The surface covered by this nanobody, on a GGDEF domain-containing protein, consisted of an N-terminal segment with a short strand and the faces of neighbouring helices. All structures and binding outcomes described here were predicted, not measured.

Target sequence: MSQQPVRISRQHWQALLAELEDARRQRHLVTYRALIERLKLPSPAMQILTAALEHLAALDAHADRPLRSALVISQGASRLPRPGFFECASRLGRFIGASDGFAAASWHAGEVARVFEFEYPEVP

Starting nanobody, numbered sequentially rather than by an antibody scheme: QVQLVESGGGMVQPGGSLRLSCAASGFTFSDYFMSWVRRAPGKGPEWVSTIIWNDRSIYYADSVKGRFTISRDNAKNTLYLQMNSLKPEDTALYYCARGFFRLIIEGEEYYWGQGTQVTVSS

Computed backbone of the complex, before any changes:
């Protein structure tokens, strides 16, 4: 049980944003594993990535933008974000429903479509 | 200048309650995540709770869930922490922090207040 904050370098944070912008422009989804590998995130890499994606989702929600973090999915047949993403989206008032069913998949497809169509500002 | 001033600490018996306040100035309060962090004697900082802009996006450490309630009043630029069912383990210096304290982006400015002491003992 970790109660300490996780840290991300400014360089890794900026690289994450650049990776998501590339995915948005190419209309592609990316996996958690691919991001960890390409960004070379240090241990604990998954914790750093998920915290960063939650932080980004909060920034997008506050600015009334589609959630860029929706572009990041688990490997496997579902091609959906981890359940923690849907819990986060629900806390932000952007999703209602179970995080592992038809509602999650349907909402996610819509959010991805909105992300692909939205022009995001550059974030330093 | 960004300022965060905590108040409301004190000495209380186990099972008691306290309400902490944090007066914020020098920035647009409603634009920022706000957090409570505590430091017990001889220990490092421990994140307690974060509220993201409103009452909907609230996070708590497992050790305080169901007992503590974070809230904010953006019109008064004030952050609150209602602490109920206090235990001796809650004894600490409590700080108000600007930012989502579960993630630190290196190079970003994070601001802290001076802290307010909470002591829970018989």
């Amino acid at each position: 049980m970790s109660q300490q904050p996780v840290r991300i370098s400014r360089q890794h944070w900026q690289a994450l944003l650049a990776e998501l912008e590339d995915a948005r422009r190419q209309r592609h989804l990316v996996t958690y594993r691919a991001l960890i590998e390409r960004l070379k995130l240090p241990s604990p890499a998954m914790q750093i990535l998920t915290a960063a994606l939650e932080h980004l989702a909060a920034l997008d929600a506050h600015a009334d933008r589609p959630l860029r973090s929706a572009l990041v999915i688990s490997q496997g047949a579902s091609r959906l974000p981890r359940p923690g993403f849907f819990e986060c989206a629900s806390r932000l008032g952007r999703f209602i429903g179970a995080s592992d069913g038809f509602a999650a998949a349907s909402w996610h497809a819509g959010e991805v479509a909105r992300v692909f169509e939205f022009e995001y500002p550059e974030v330093p | 200048q960004v300022q965060l001033v905590e108040s409301g600490g004190g000495m209380v018996q186990p099972g008691g309650s306290l309400r902490l306040s944090c007066a914020a100035s020098g920035f647009t309060f409603s634009d920022y995540f706000m957090s409570w962090v505590r430091r017990a004697p001889g220990k490092g900082p421990e994140w307690v709770s974060t509220i993201i802009w409103n009452d909907r996006s609230i996070y708590y450490a497992d050790s305080v869930k169901g007992r503590f309630t974070i809230s904010r009043d953006n019109a008064k630029n004030t952050l609150y922490l209602q602490m109920n069912s206090l235990k001796p383990e809650d004894t600490a210096l409590y700080y108000c922090a600007r930012g989502f304290f579960r993630l630190i982006i290196e190079g970003e400015e994070y601001y802290w207040g001076q802290g307010t002491q909470v002591t829970v003992s018989s």

At the outset, the binder's CDR3 loop paired with the backbone of target Val6 and Ile8, while CDR1 and CDR2 met the helices. Each step altered the incumbent, the best design up to that point.

The first step changed serine 57 to aspartate, isoleucine 104 to phenylalanine and isoleucine 105 to tryptophan. Ser57 had hydrogen-bonded to the target's Arg91 backbone; Ile104 had rested on target Pro5 and Arg7, and Ile105 on Ile8 and Trp13. The variant's predicted hold was far looser than the incumbent's. No reliable pose emerged; the aromatic rings may have crowded the strand, but no single substitution could be blamed.

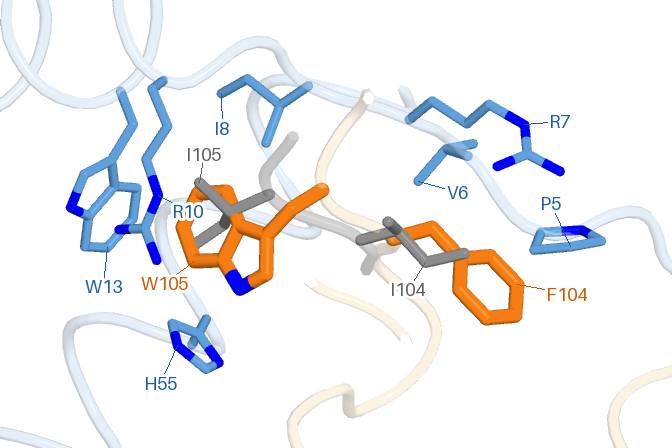
Isoleucine 104 to phenylalanine and isoleucine 105 to tryptophan near target Pro5, Arg7, Ile8 and Trp13, with old side chains gray, new ones orange and target residues blue. In every panel, a dashed line is a polar contact in that particular model; a bond that most other predictions lack is treated as absent in the text.

Step two changed only serine 57 to alanine, removing the hydroxyl that bonded to target Arg91. Prediction placed the variant above the incumbent, and it was adopted. Ala57 merely grazed target Arg91 and Leu92, so its contacts did not explain the gain.

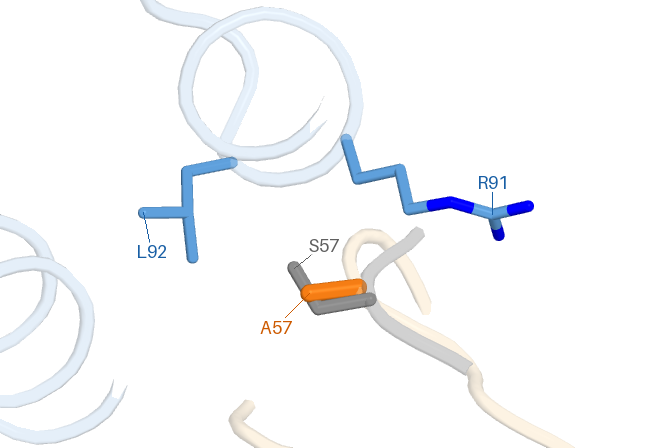
Serine 57 to alanine, beside target Arg91 and Leu92.

Next came phenylalanine 33 to proline, tryptophan 53 to methionine and phenylalanine 101 to lysine. On the target, the first ring had covered His55, Ala58 and Leu59, the second Ala61, His62 and Leu92, and the third had brushed Pro5. Modelled binding dropped steeply. The binder could not be placed with confidence, perhaps because three aromatic surfaces were lost together.

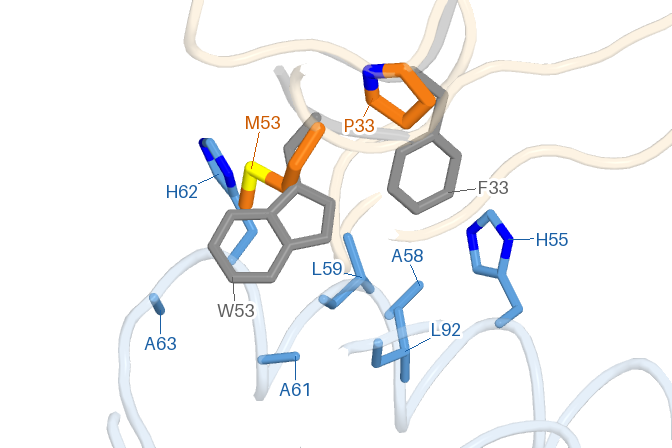
Phenylalanine 33 to proline and tryptophan 53 to methionine, overlaid on the earlier pose near target His55, Ala58 and His62.

Step four changed isoleucine 52 to leucine and phenylalanine 100 to asparagine. Ile52 had touched target Ala58, while Phe100 had no consistent partner. The variant looked like a better binder in the model and became the incumbent. Leu52 retained the contact, and Asn100 hydrogen-bonded to target His55; binder Trp47 also gained a backbone bond to target Gln3. An amide plausibly suited the polar imidazole, though neither substitution was tested alone.

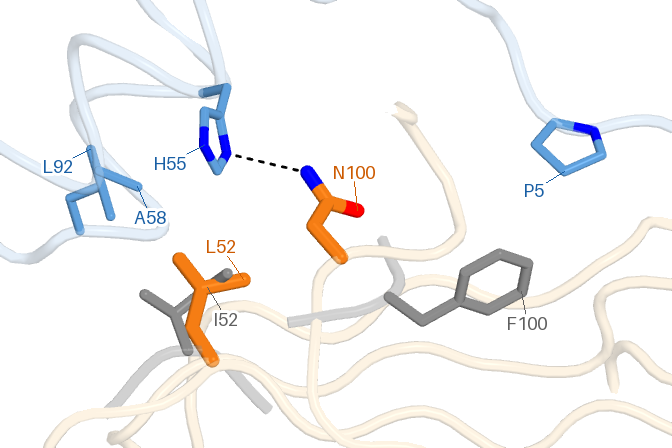
Isoleucine 52 to leucine and phenylalanine 100 to asparagine, near target His55 and Ala58.

Step five combined phenylalanine 33 to leucine, asparagine 100 to tyrosine and glutamate 108 to arginine. Phe33 had lain against target His55 and Ala58, Asn100 had bonded to that histidine, and Glu108 had skimmed target Arg10. With these substitutions, the binder likely ranked far below the incumbent. Leu33 scarcely reached the histidine, Tyr100 met target Pro5 instead, and Arg108 lay near target Arg10 and Trp13. Both lost histidine contacts and charge repulsion may have contributed.

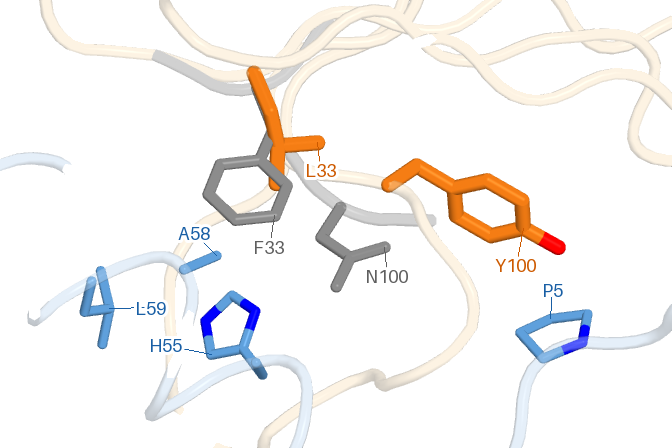
Phenylalanine 33 to leucine and asparagine 100 to tyrosine, near target Pro5, His55 and Ala58.

Step six, arginine 102 to phenylalanine, altered a residue that formed a salt bridge with target Glu54 and a backbone bond with target Val6. Judged against the incumbent, the computed hold was looser. Phe102 kept only the backbone bond, suggesting that nothing had compensated for the ion pair.

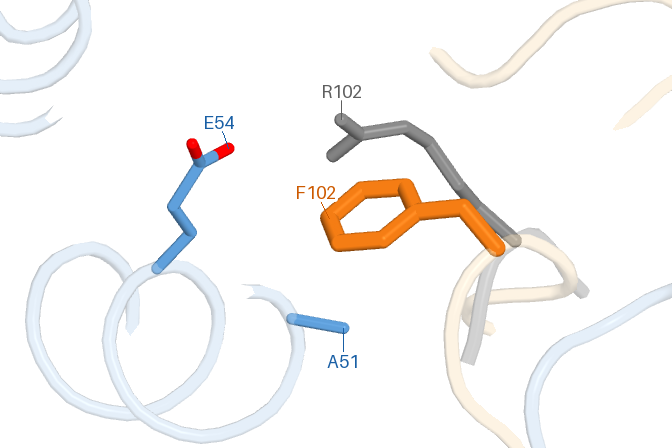
Arginine 102 to phenylalanine, near target Ala51 and Glu54.

Step seven changed tryptophan 53 to serine. The indole had covered target Ala58 and His62 and hydrogen-bonded to the latter. Prediction put the variant level with the incumbent, which was retained. Ser53 hardly reached His62, but new contacts, including binder Leu52 with that histidine and binder Arg56 with target Leu92, may have offset the loss.

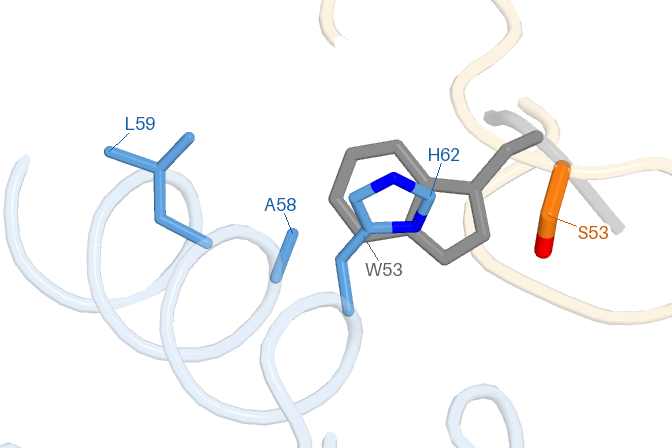
Tryptophan 53 to serine, near target Ala58, Leu59 and His62.

Step eight repeated tryptophan 53 to serine and added phenylalanine 101 to isoleucine, where the ring had lightly touched target Pro5. Binding fell, according to the model. Ile101 settled against Pro5, and Ser53 had no stable contact. Since the serine alone was tolerated, the cost probably arose from Ile101 or from the pairing.

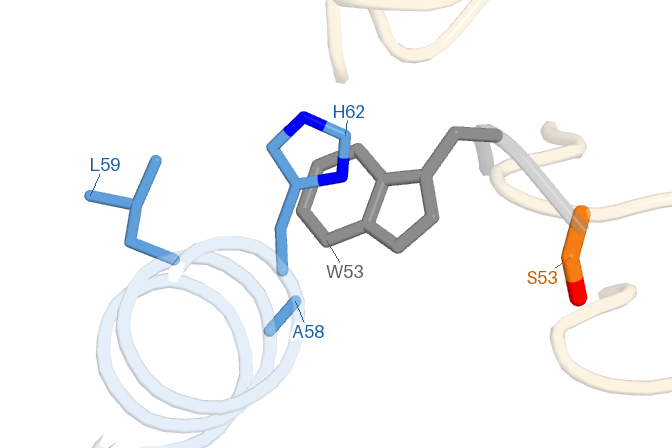
Tryptophan 53 to serine in the double variant, beside target Ala58, Leu59 and His62.

Step nine changed phenylalanine 33 to proline alone, withdrawing the ring from target His55 and Ala58. The modelled variant looked neither better nor worse, and the incumbent stayed. Pro33 made no lasting contact, which suggested that this aromatic packing was dispensable.

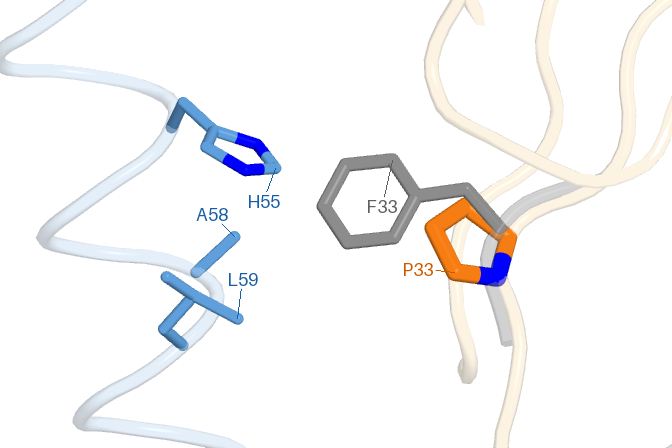
Phenylalanine 33 to proline, near target His55, Ala58 and Leu59.

Step ten returned alanine 57 to serine, at a position now resting against target Arg91. The binder likely ranked alongside the incumbent, and alanine was kept. Ser57 regained its bond to the Arg91 backbone; alanine's earlier advantage apparently depended on context.

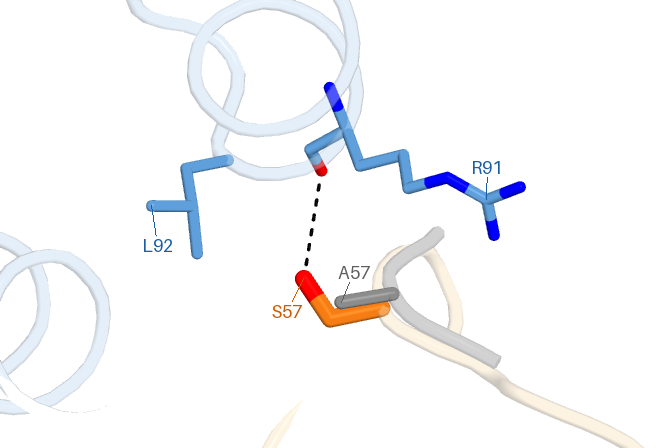
Alanine 57 to serine, beside target Arg91 and Leu92.

Step eleven changed isoleucine 104 to glutamine. Its side chain had lain across target Pro5 and Arg7, and its backbone had paired with Val6 and Ile8. The predicted hold was looser than the incumbent's. Gln104 preserved the pairing and the proline contact but exchanged packing against Arg7 for a hydrogen bond, seemingly a poor substitute for nonpolar cover.

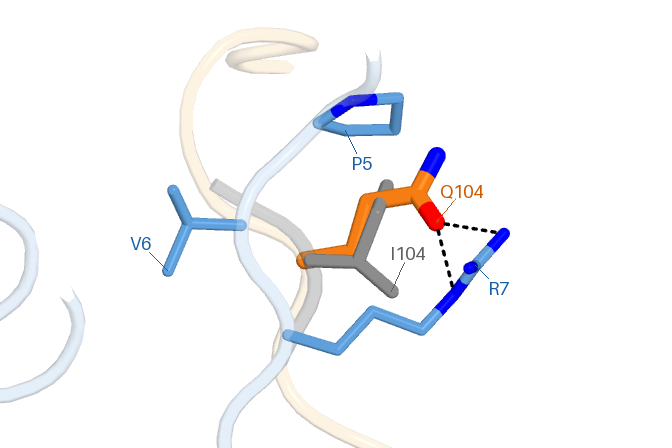
Isoleucine 104 to glutamine, near target Pro5, Val6 and Arg7.

Step twelve, leucine 103 to isoleucine, concerned a side chain nestled among target Val6, Ile8, Ala51, Ala52 and His55. Computation placed the variant level with the incumbent, which remained. Ile103 touched the same residues, so this largely nonpolar pocket appeared to accept either isomer.

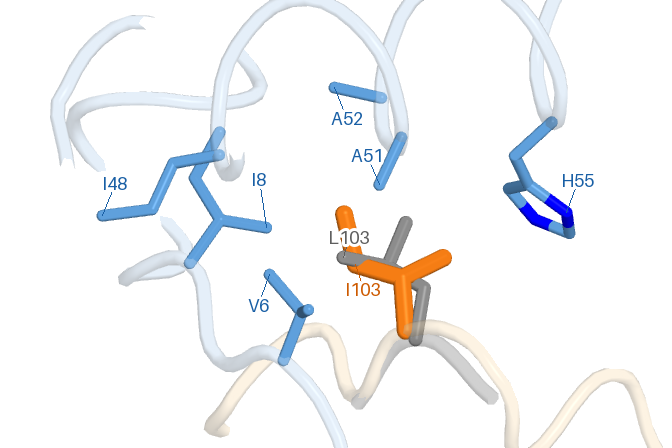
Leucine 103 to isoleucine, among target Val6, Ile8, Ala51, Ala52 and His55.

Step thirteen combined serine 30 to asparagine, alanine 57 to tyrosine and asparagine 100 to serine. The original residues had, respectively, grazed target His62, leaned on Arg91 and bonded to His55. Predicted binding declined. Asn30 remained peripheral, while Tyr57 bonded to the target's Glu54 backbone and met its Ala58, Cys88 and Leu92. The shorter Ser100 lost the histidine bond, one possible reason why these added contacts brought no benefit.

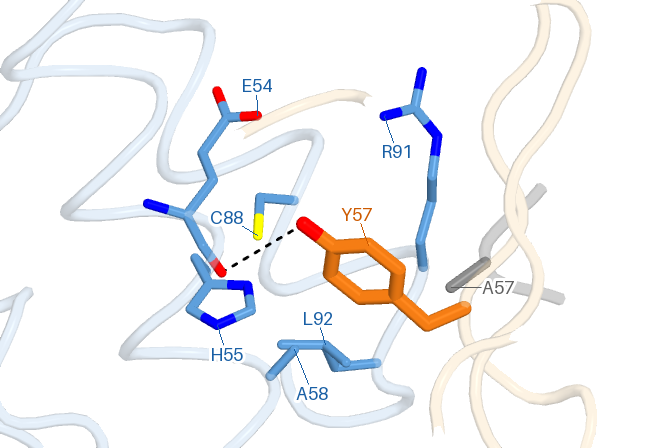
Alanine 57 to tyrosine, near target Glu54, Ala58, Cys88, Arg91 and Leu92.

Step fourteen changed isoleucine 104 to aspartate, again over target Pro5 and Arg7. In the model, this looked like a much worse binder than the incumbent. No dependable pose was found. Short, charged and poorly suited to strands, aspartate probably undermined both packing and backbone pairing.

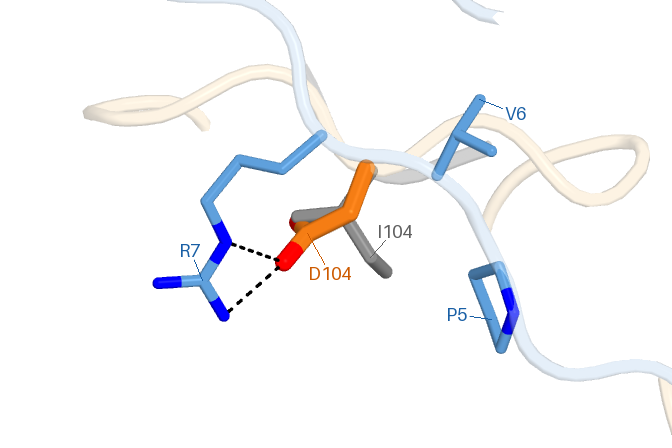
Isoleucine 104 to aspartate, near target Pro5, Val6 and Arg7.

Step fifteen joined phenylalanine 33 to proline, asparagine 54 to serine and arginine 102 to phenylalanine. Phe33 had covered target His55 and Ala58, Asn54 had brushed target Arg91 and Leu92, and Arg102 had paired with target Glu54. The binder likely ranked far above the incumbent, and replaced it. Pro33 and Ser54 made only glancing contact, but Phe102 now lay against target Gln3, Gln4, Pro5 and Ala51 while keeping its backbone bond. Binder Trp47, Trp53 and Arg56 gained packing against target Pro5, His55 and Arg91, respectively. Alone, Pro33 had been neutral and Phe102 unfavourable, and Ser54 was never isolated; the combination may have let the binder settle differently.

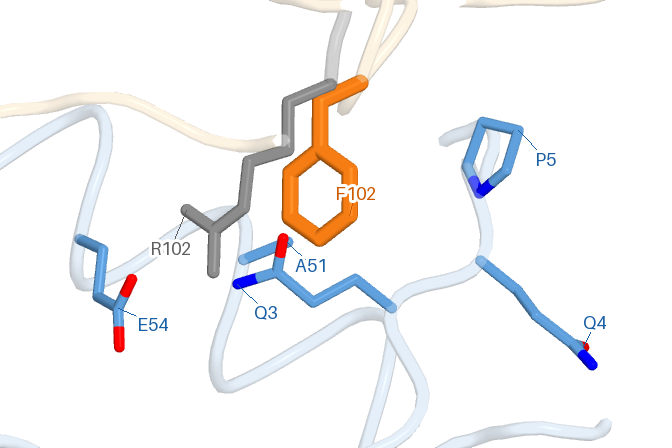
Arginine 102 to phenylalanine, near target Gln3, Gln4, Pro5, Ala51 and Glu54.

Step sixteen changed leucine 52 to arginine, tryptophan 53 to tyrosine and tyrosine 59 to leucine. Leu52 had touched target Ala58, Trp53 had spanned target His55, Ala58, Leu59 and His62, and Tyr59 had bonded to target Glu54. Against the new incumbent, the expected hold was far looser. Arg52 still met the alanine, but Tyr53 retained only His62, and binder Leu59 had no steady partner. Reduced coverage of the helix and the lost hydrogen bond were plausible causes.

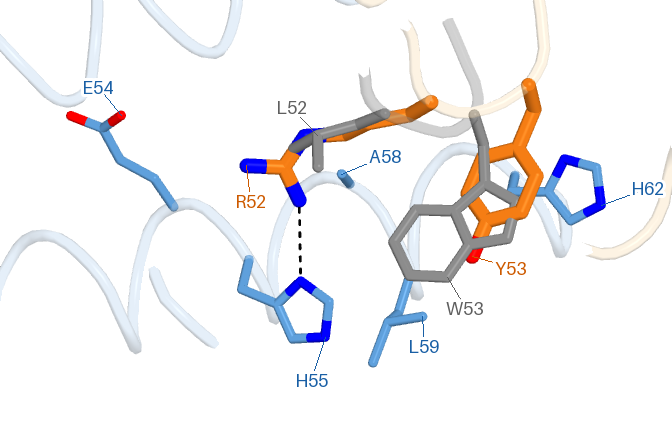
Tryptophan 53 to tyrosine and leucine 52 to arginine, near target His55, Ala58, Leu59 and His62.

Step seventeen changed isoleucine 105 to glutamate, where the side chain had rested on target Ile8 and Trp13. Prediction placed the variant far below the incumbent. It yielded no trustworthy pose, consistent with the cost of pressing a carboxylate against a hydrophobic patch.

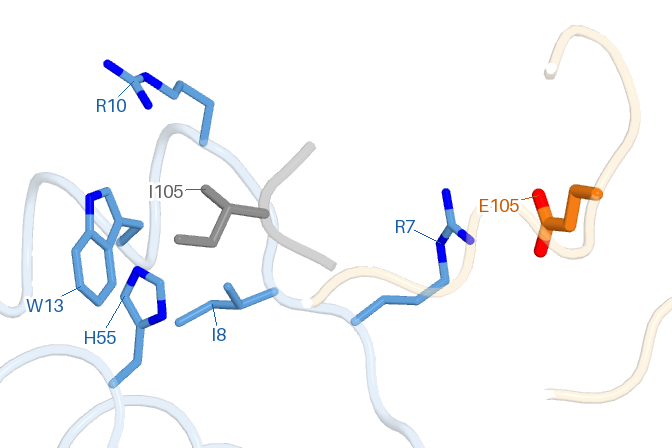
Isoleucine 105 to glutamate, overlaid on the earlier pose near target Ile8, Arg10 and Trp13.

The best design overall came from step fifteen and carried Pro33, Leu52, Ser54, Ala57, Asn100 and Phe102. It was predicted to bind far better than the starting nanobody, with a confidently modelled interface.

Its sequence: QVQLVESGGGMVQPGGSLRLSCAASGFTFSDYPMSWVRRAPGKGPEWVSTILWSDRAIYYADSVKGRFTISRDNAKNTLYLQMNSLKPEDTALYYCARGNFFLIIEGEEYYWGQGTQVTVSS

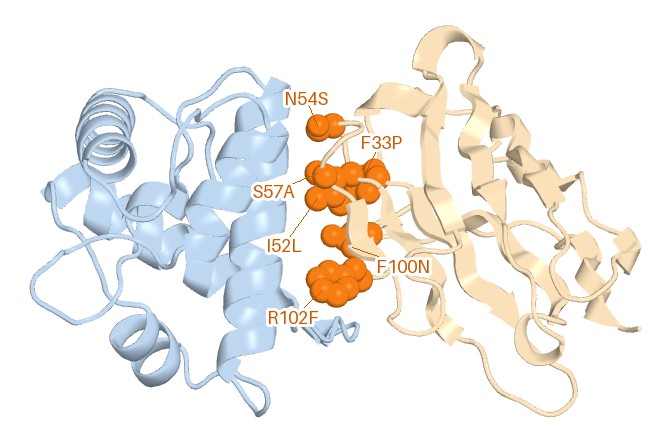
The whole final complex, with the target pale blue, the binder pale orange and side chains that differ from the start as orange spheres.

The predictions favoured a binder whose CDR3 backbone, at positions 102, 104 and 106, paired with the target strand, supported by aliphatic side chains: leucine or isoleucine at 103, and isoleucine at 104 and 105. Phenylalanine at 102 was favoured only in the company of Pro33 and Ser54; without them, arginine's salt bridge fared better. Along the helices, the preferred design offered hydrogen bonds from Asn100 to target His55 and from Tyr59 to target Glu54, with nonpolar cover from Leu52 and Trp53, although that tryptophan had been replaceable in an earlier incumbent. A small residue sufficed at 57. The predictions argued against acidic side chains at 104 or 105, against glutamine at 104 and, less certainly, against bulky rings at both positions or the removal of several helix contacts at once.